Client: The target is a (2Fe-2S) ferredoxin domain-containing protein from a Spirochaetales bacterium.

Target sequence: MNGRKIVIEVCMGSSCFSRGNKRNLELLQEYLRQENLEHLVDLRGRLCSGSCKKGPNITIDGHLYSGVTPSLLKTLLETLRNGKGTEHG

Starting minibinder: GITAEDVIKIVKETEGKSIDIAYFKAIQFLMKNGYDKKAEKLVKKVDKKNVKDHKELEKVIREVFNE

Computed backbone of the complex, before any changes:
């Protein structure tokens, strides 16, 4: 029953948002819509992350990723899509 | 077009939930409707003012639409 939604949190503090998370959020939303994954993901934004100097920050299913570029994000999303249901066993 | 009250309606629908949820839905709504500049302004003001609850968020949204 790994049917609970995967939580993705995008840091929406001004530093993260301006340094790349606006684009990352757009990519996330487009990818989820195009791949029909909106029902599997609980996409959230959060205020001030406390790690903004390492930003832009995105947390996927409890795992923090810092300095997220669109290329890294696409890789992470493909991994989630391919491994859903059995990510680590 | 979209008014401050349209965005505030979304914020009020999240009453009882965390401020992060209200904030995110407001930003999503603005971006979805082509109001990227207002979304960017809202992000900056919310961060600068350290917005902590729904009522503060509603006030900042009105300020963004007045600018």
């Amino acid at each position: 029953m790994n049917g609970r939604k995967i939580v993705i949190e995008v840091c929406m503090g001004s530093s993260c948002f301006s340094r790349g998370n606006k684009r990352n959020l757009e990519l996330l939303q487009e990818y989820l819509r195009q791949e029909n994954l909106e029902h599997l993901v609980d996409l959230r934004g959060r205020l001030c992350s406390g790690s903004c100097k390492k930003g832009p920050n995105i947390t996927i299913d409890g795992h923090l990723y810092s300095g997220v570029t669109p290329s890294l994000l696409k890789t992470l999303l493909e991994t989630l899509r391919n491994g859903k249901g059995t990510e680590h066993g | 077009g979209i008014t401050a009250e349209d965005v505030i309606k979304i914020v009020k629908e999240t009453e009882g939930k965390s401020i992060d949820i209200a904030y995110f839905k407001a930003i999503q709504f603005l971006m979805k409707n082509g109001y990227d500049k207002k979304a960017e302004k809202l992000v900056k003001k919310v961060d600068k003012k350290n917005v902590k609850d729904h009522k503060e968020l509603e006030k900042v949204i009105r300020e963004v639409f007045n600018e």

Consultant: Every structure and every gain, loss or tie here is computed rather than measured.

Client: The first variant has binder mutations I21T and F24M, in helix 2. I21 has no steady target contact, while F24 lies against target L25, L43, R44 and G45. What happens?

Consultant: It ranks worse than the start. T21 makes no steady contact either, and M24 keeps the same neighbours while adding target M12. A flexible chain may fill this site less well than a flat ring, though the two mutations aren't separated.

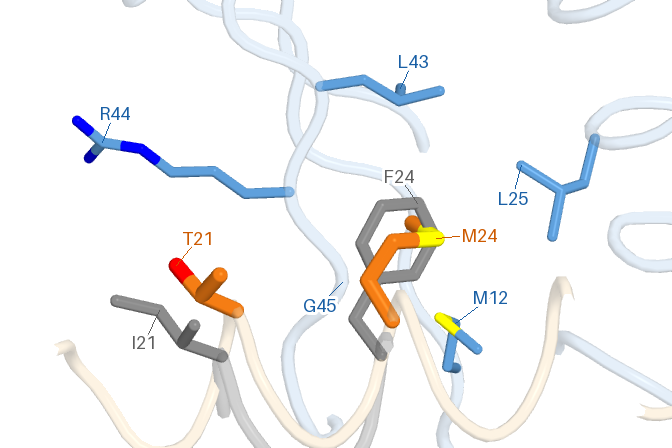
Binder F24M and I21T with target M12, L25, L43, R44 and G45, showing old side chains in gray, new ones in orange and target residues in blue. The close-ups each come from a single predicted structure, whose polar contacts are dashed; the text goes by what most predictions agree on, which may be fewer bonds.

Client: What about Y23N, D36E and V46P? Binder Y23 touches target M12 and L47 and hydrogen-bonds to the M12 backbone. D36 forms a salt bridge with target K22, and V46 touches target L47.

Consultant: This variant is far less likely to bind, by the model, and cannot be placed reliably. Proline may disrupt helix 3, and asparagine offers little hydrophobic surface, but the cause isn't isolated.

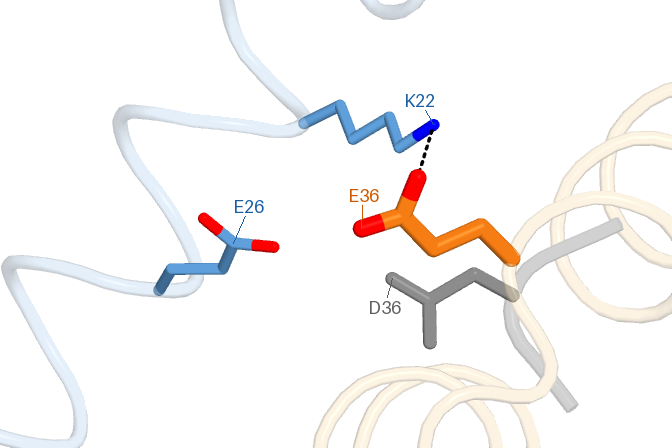
Binder D36E with target K22 and E26.

Client: And Q28T, D36N and V43A? Binder Q28 grazes target Q29, D36 pairs with target K22, and V43 rests on target S14 and F17.

Consultant: Together they are computed to be unfavorable. T28 brushes target L25, N36 hydrogen-bonds to K22 without the charge pairing, and A43 loses F17. Less hydrophobic cover on that ring is one plausible cost.

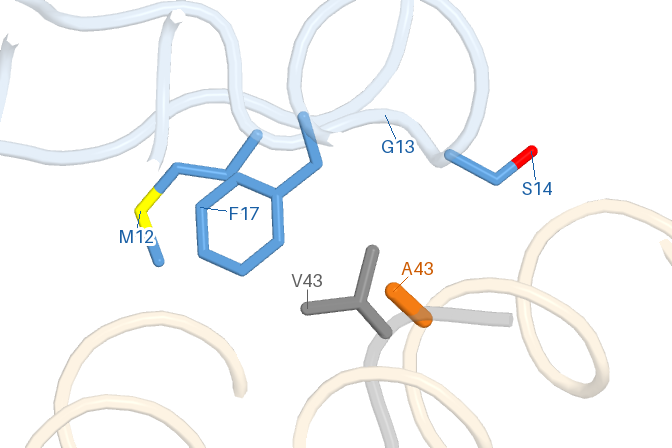
Binder V43A with target M12, G13, S14 and F17.

Client: How does D20G do alone? Binder D20, in helix 2, lies against target R46 and hydrogen-bonds to the backbone of target L47.

Consultant: It ranks worse, and its position on the target is uncertain. Glycine removes an acidic side chain beside an arginine and tends to loosen helices; either could matter.

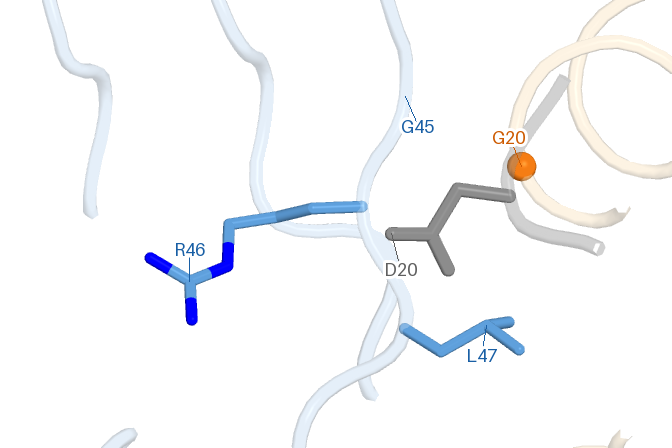
Binder D20G with target G45, R46 and L47.

Client: Suppose that same aspartate changes by D20E, along with D47N. Binder D47, in helix 3, hydrogen-bonds to the side chain and backbone of target S14.

Consultant: The ranking is about the same, so the start remains the current lead. E20 keeps the bond to target L47, while N47 trades S14 for a bond to the backbone of target M12 and contact with G13. Similar polar groups seem able to find workable partners.

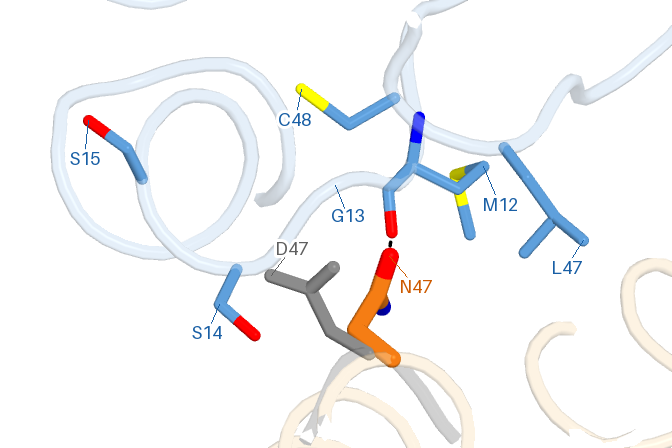
Binder D47N with target M12, G13 and S14.

Client: What of D20R with F24A? The old binder residues together cover target L25 and the stretch from L43 to L47.

Consultant: The pair is computed to be strongly unfavorable, with no dependable binding arrangement. R20 could repel target R46, and alanine probably leaves a hollow where the ring sits.

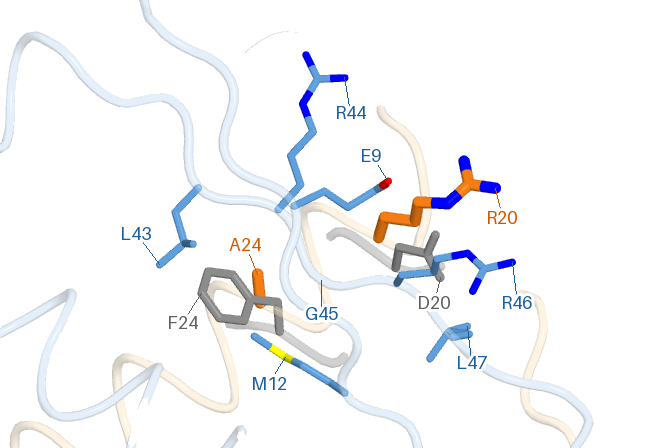
Binder F24A and D20R with target M12 and L43 through L47.

Client: Next come Y23I, I27V and A39I. Binder Y23 contacts target M12 and L47, I27 contacts target M12 and F17, and A39, in helix 3, has no steady partner.

Consultant: This variant ranks better and becomes the current lead, carrying all three forward. I23 keeps both neighbours without the hydrogen bond, V27 keeps only F17, and I39 reaches target F17 and K22. Binder Q28 also gains a hydrogen bond to target Q29. New hydrophobic contact around F17 may help, but no single mutation can take the credit.

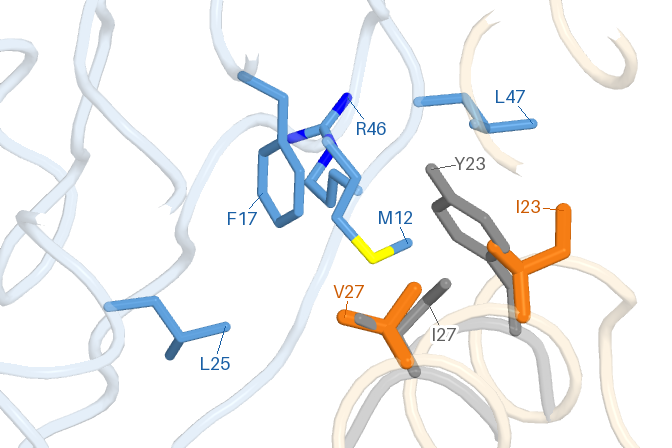
Binder Y23I and I27V with target M12, F17 and L47.

Client: On that lead, what do V43A and K44R do? Binder V43 meets target S14 and F17, while K44 only skims S14.

Consultant: They make binding much less likely, by the model. R44 still only skims S14, and A43 again loses F17. Both variants with V43A fall behind, which suggests that valine's bulk matters, though it never changes alone.

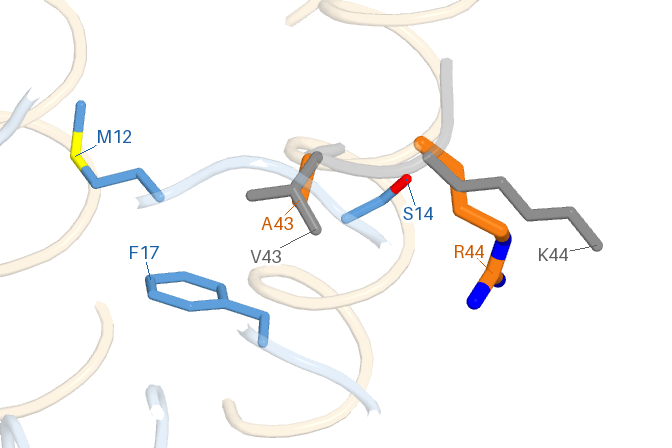
Binder V43A and K44R with target M12, S14 and F17.

Client: And F24M with V46I? In the current lead, binder F24 touches target M12, L25, L43, R44 and G45, and V46 touches target L47.

Consultant: That ranks far worse, and the modelled complex is too uncertain to read contacts from. I suspect the lost ring, although the larger I46 may contribute.

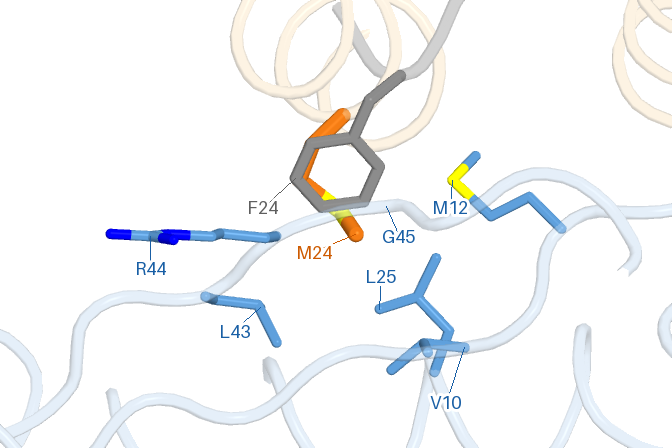
Binder F24M with target V10, M12, L25, L43, R44 and G45.

Client: How about I39W and V46R? Binder I39 sits against target F17 and K22, and V46 against target L47.

Consultant: They are computed to be highly unfavorable, leaving no trustworthy placement. Tryptophan may be too bulky beside F17, and arginine would bring a charge to a hydrophobic contact.

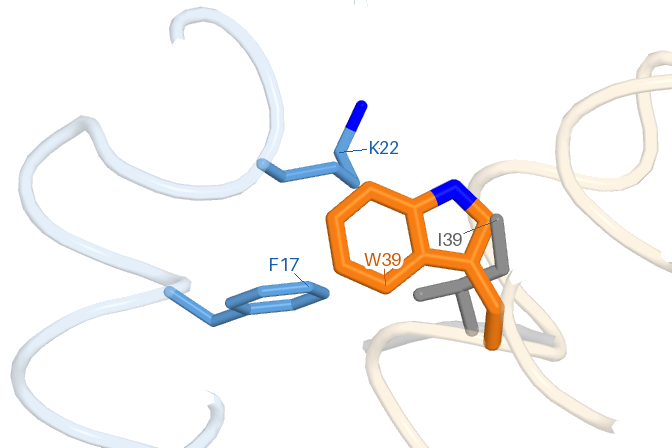
Binder I39W, laid onto the earlier design's pose, with target F17 and K22.

Client: What happens with I21T and D36Q? Binder I21 still lacks a steady contact. D36 pairs with target K22 and lies near target E26, another acid.

Consultant: This variant is more likely to bind, by the model, and both mutations join the current lead. Q36 hydrogen-bonds to K22 and E26, while T21 has no steady partner. Binder E40 gains a salt bridge to K22, and binder D20 regains target R46. The likeliest explanation is that a neutral amide suits both charges and removes the repulsion, though T21 could play a part.

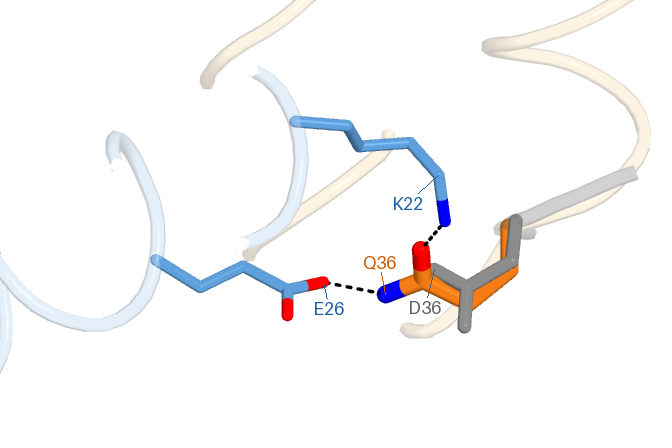
Binder D36Q with target K22 and E26.

Client: What does D20G do in this setting, where binder D20 rests against target R46 and L47?

Consultant: It ranks far worse. G20 makes only glancing contact with target M12, G45, R46 and L47. Binder I19 and V27 gain target L47 and M12 respectively, and T21 forms a backbone-to-backbone hydrogen bond with target G45. Meanwhile binder Q36 loses its bond to target E26, and I39 and E40 lose packing against target K22. The binder seems to tilt toward helix 2 at the expense of helix 3.

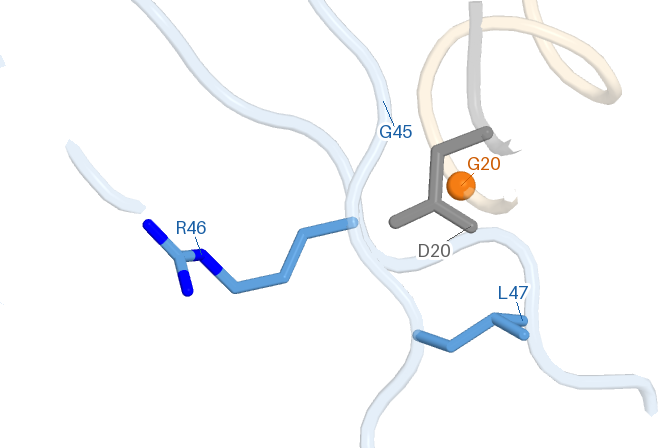
Binder D20G beside target G45, R46 and L47.

Client: And F24M by itself, with the binder's ring still against target M12, L25 and L43 through G45?

Consultant: Binding is far less likely, by the model, and no reliable pose emerges. This isolates the mutation: methionine is hydrophobic too, so the ring's shape and rigidity are probably what count.

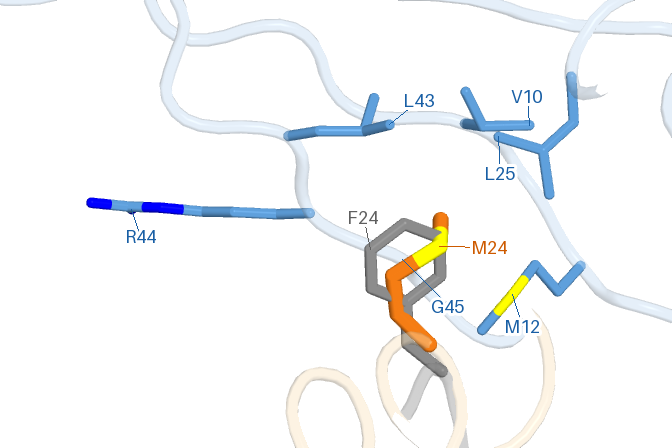
Binder F24M among target V10, M12, L25 and L43 through G45.

Client: What about E40M? Binder E40, in helix 3, lies against target K22 and forms a salt bridge with it.

Consultant: It is computed to be favorable and enters the current lead. M40 gives up the salt bridge but still touches K22, and adds target F17 and S18. Covering more of this target helix, including its aromatic ring, apparently outweighs the charge pair.

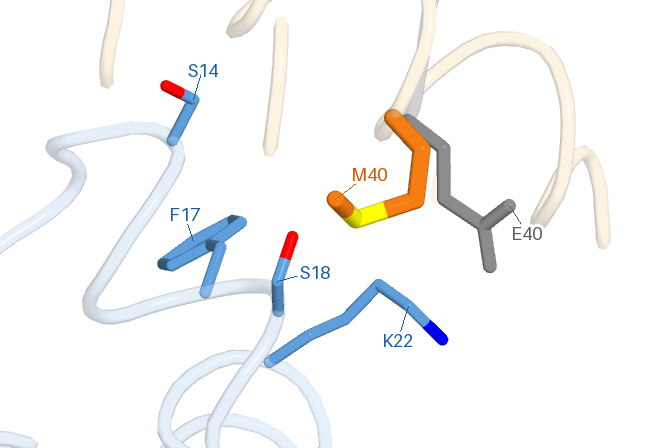
Binder E40M with target S14, F17, S18 and K22.

Client: How do Q28M and D47S fare? Binder Q28 hydrogen-bonds to target Q29, and D47 to target S14.

Consultant: The variant ranks worse. M28 leans on target L25 and Q29, while S47 only brushes target G13, S14 and L47. Both positions lose hydrogen bonds, which the added nonpolar contact presumably fails to repay.

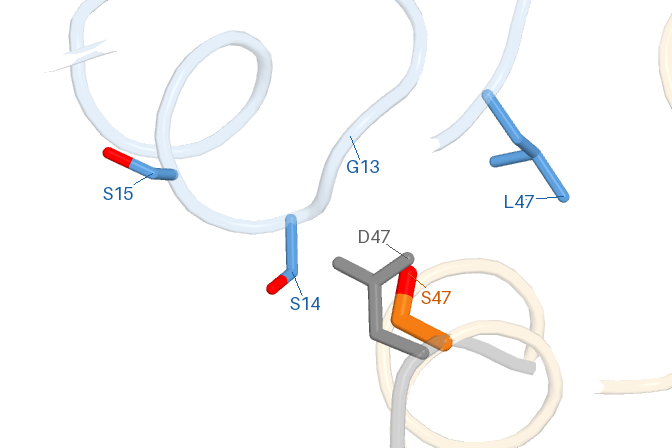
Binder D47S with target G13, S14, S15 and L47.

Client: And M31H? Binder M31, in helix 2, lies across target L25 and E26.

Consultant: That is computed to be strongly unfavorable. H31 keeps E26 but loses L25, and binder Q36 loses its bond to E26. The stiffer, more polar histidine probably cannot follow the leucine's surface as methionine does.

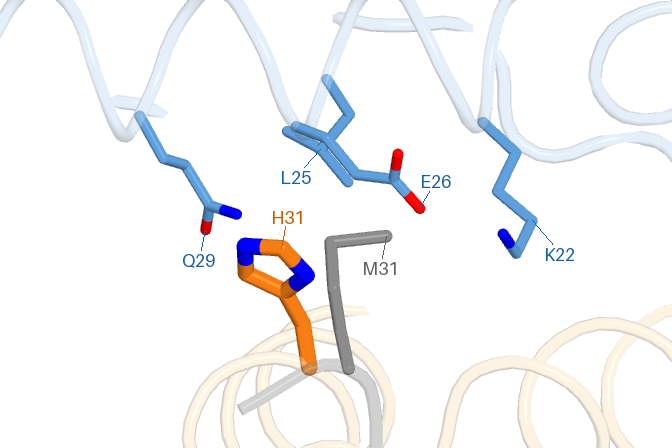
Binder M31H with target K22, L25, E26 and Q29.

Client: Consider F24Q, K44R and V46I. Binder F24 occupies its site by target M12, L25 and L43 through G45. K44 grazes target S14 and S18, and V46 meets target L47.

Consultant: This ranks far worse, without a clear binding position. A polar amide replacing the ring is the main suspect, though the other mutations are never assessed alone.

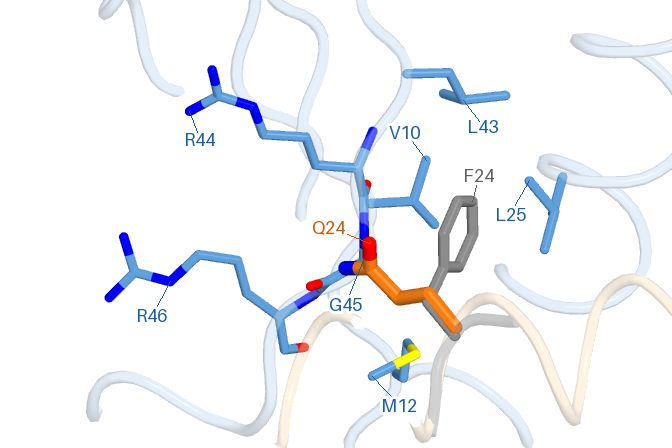
Binder F24Q, laid onto the earlier design's pose, with target M12, L25 and L43 through R46.

Client: What about M40D with D47E? Binder M40 covers target F17, S18 and K22, and D47 bonds to target S14.

Consultant: It is about as likely to bind, by the model, so the current lead stays. D40 swaps the broad contact for a salt bridge to K22, and E47 keeps the S14 bonds while adding target G13. Binder Q36 gains a backbone hydrogen bond with K22, and binder I23 loses target L47. The gains and losses may simply cancel.

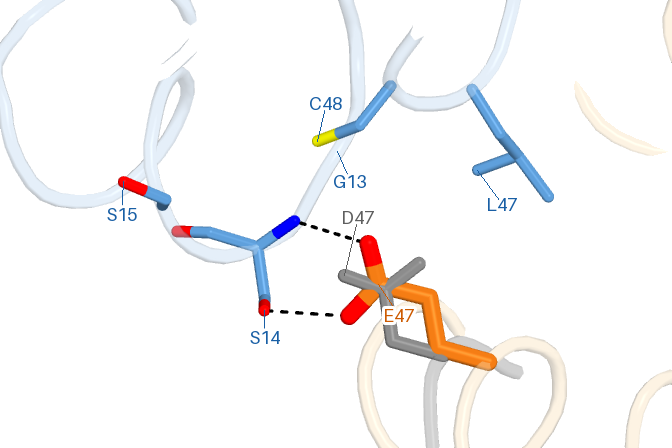
Binder D47E with target G13, S14, S15 and L47.

Client: And F24M alone on the lead containing M40? Binder F24 has the same target neighbours: M12, L25, L43, R44 and G45.

Consultant: It ranks far worse. M24 retains only M12 and G45, which again suggests that methionine fills the site less securely than phenylalanine.

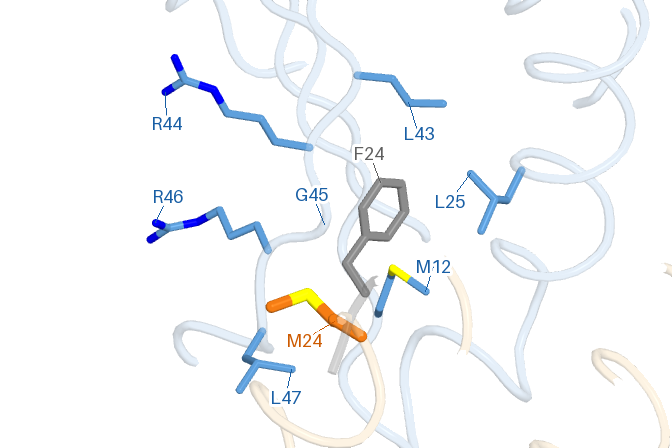
Binder F24M with target M12, L25 and L43 through L47.

Client: Which design is best overall?

Consultant: The one carrying I21T, Y23I, I27V, D36Q, A39I and E40M. It ranks far better than the start, and its interface is predicted with confidence.

Its sequence: GITAEDVIKIVKETEGKSIDTAIFKAVQFLMKNGYQKKIMKLVKKVDKKNVKDHKELEKVIREVFNE

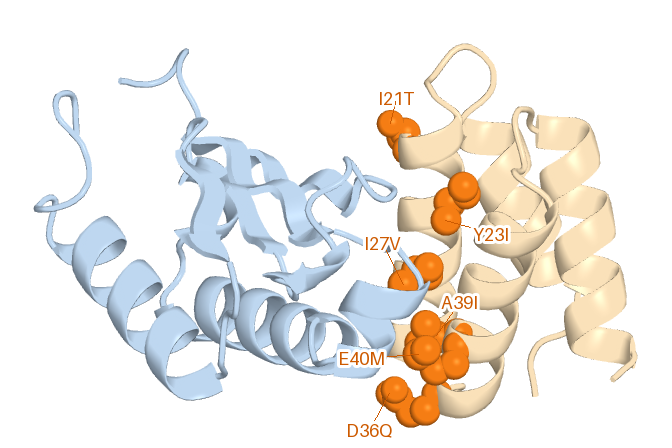
The whole final complex, with the target pale blue, the binder pale orange and side chains that differ from the start as orange spheres.

Client: So what does this target want from a binder?

Consultant: The predictions favor a hydrophobic face on helices 2 and 3, edged with polar groups. The clearest preferences, from single mutations, are for binder F24's aromatic ring against target M12, L25 and the strand from L43 to G45, binder M31's flexible nonpolar chain on target L25, and a side chain at binder position 20 near target R46 and L47, where either acid appears acceptable.

Around target F17, they favor medium-sized nonpolar binder residues: V27, I39, M40 and V43. Only M40 has its benefit isolated, and aspartate there ties when paired with D47E. Binder I23 and V46 cover target L47. At the edges, the favored design has neutral Q36 between target K22 and E26, Q28 bonding to target Q29, and a hydrogen-bonding group at position 47 that reaches target S14 or the nearby backbone.

In the binder, the predictions argue against replacing F24, or using glycine at 20 or histidine at 31. With less certainty, since these come in combinations, they also disfavor arginine at 20, asparagine at 23, tryptophan at 39, alanine at 43, proline or arginine at 46, and giving up the hydrogen bonds at 28 and 47.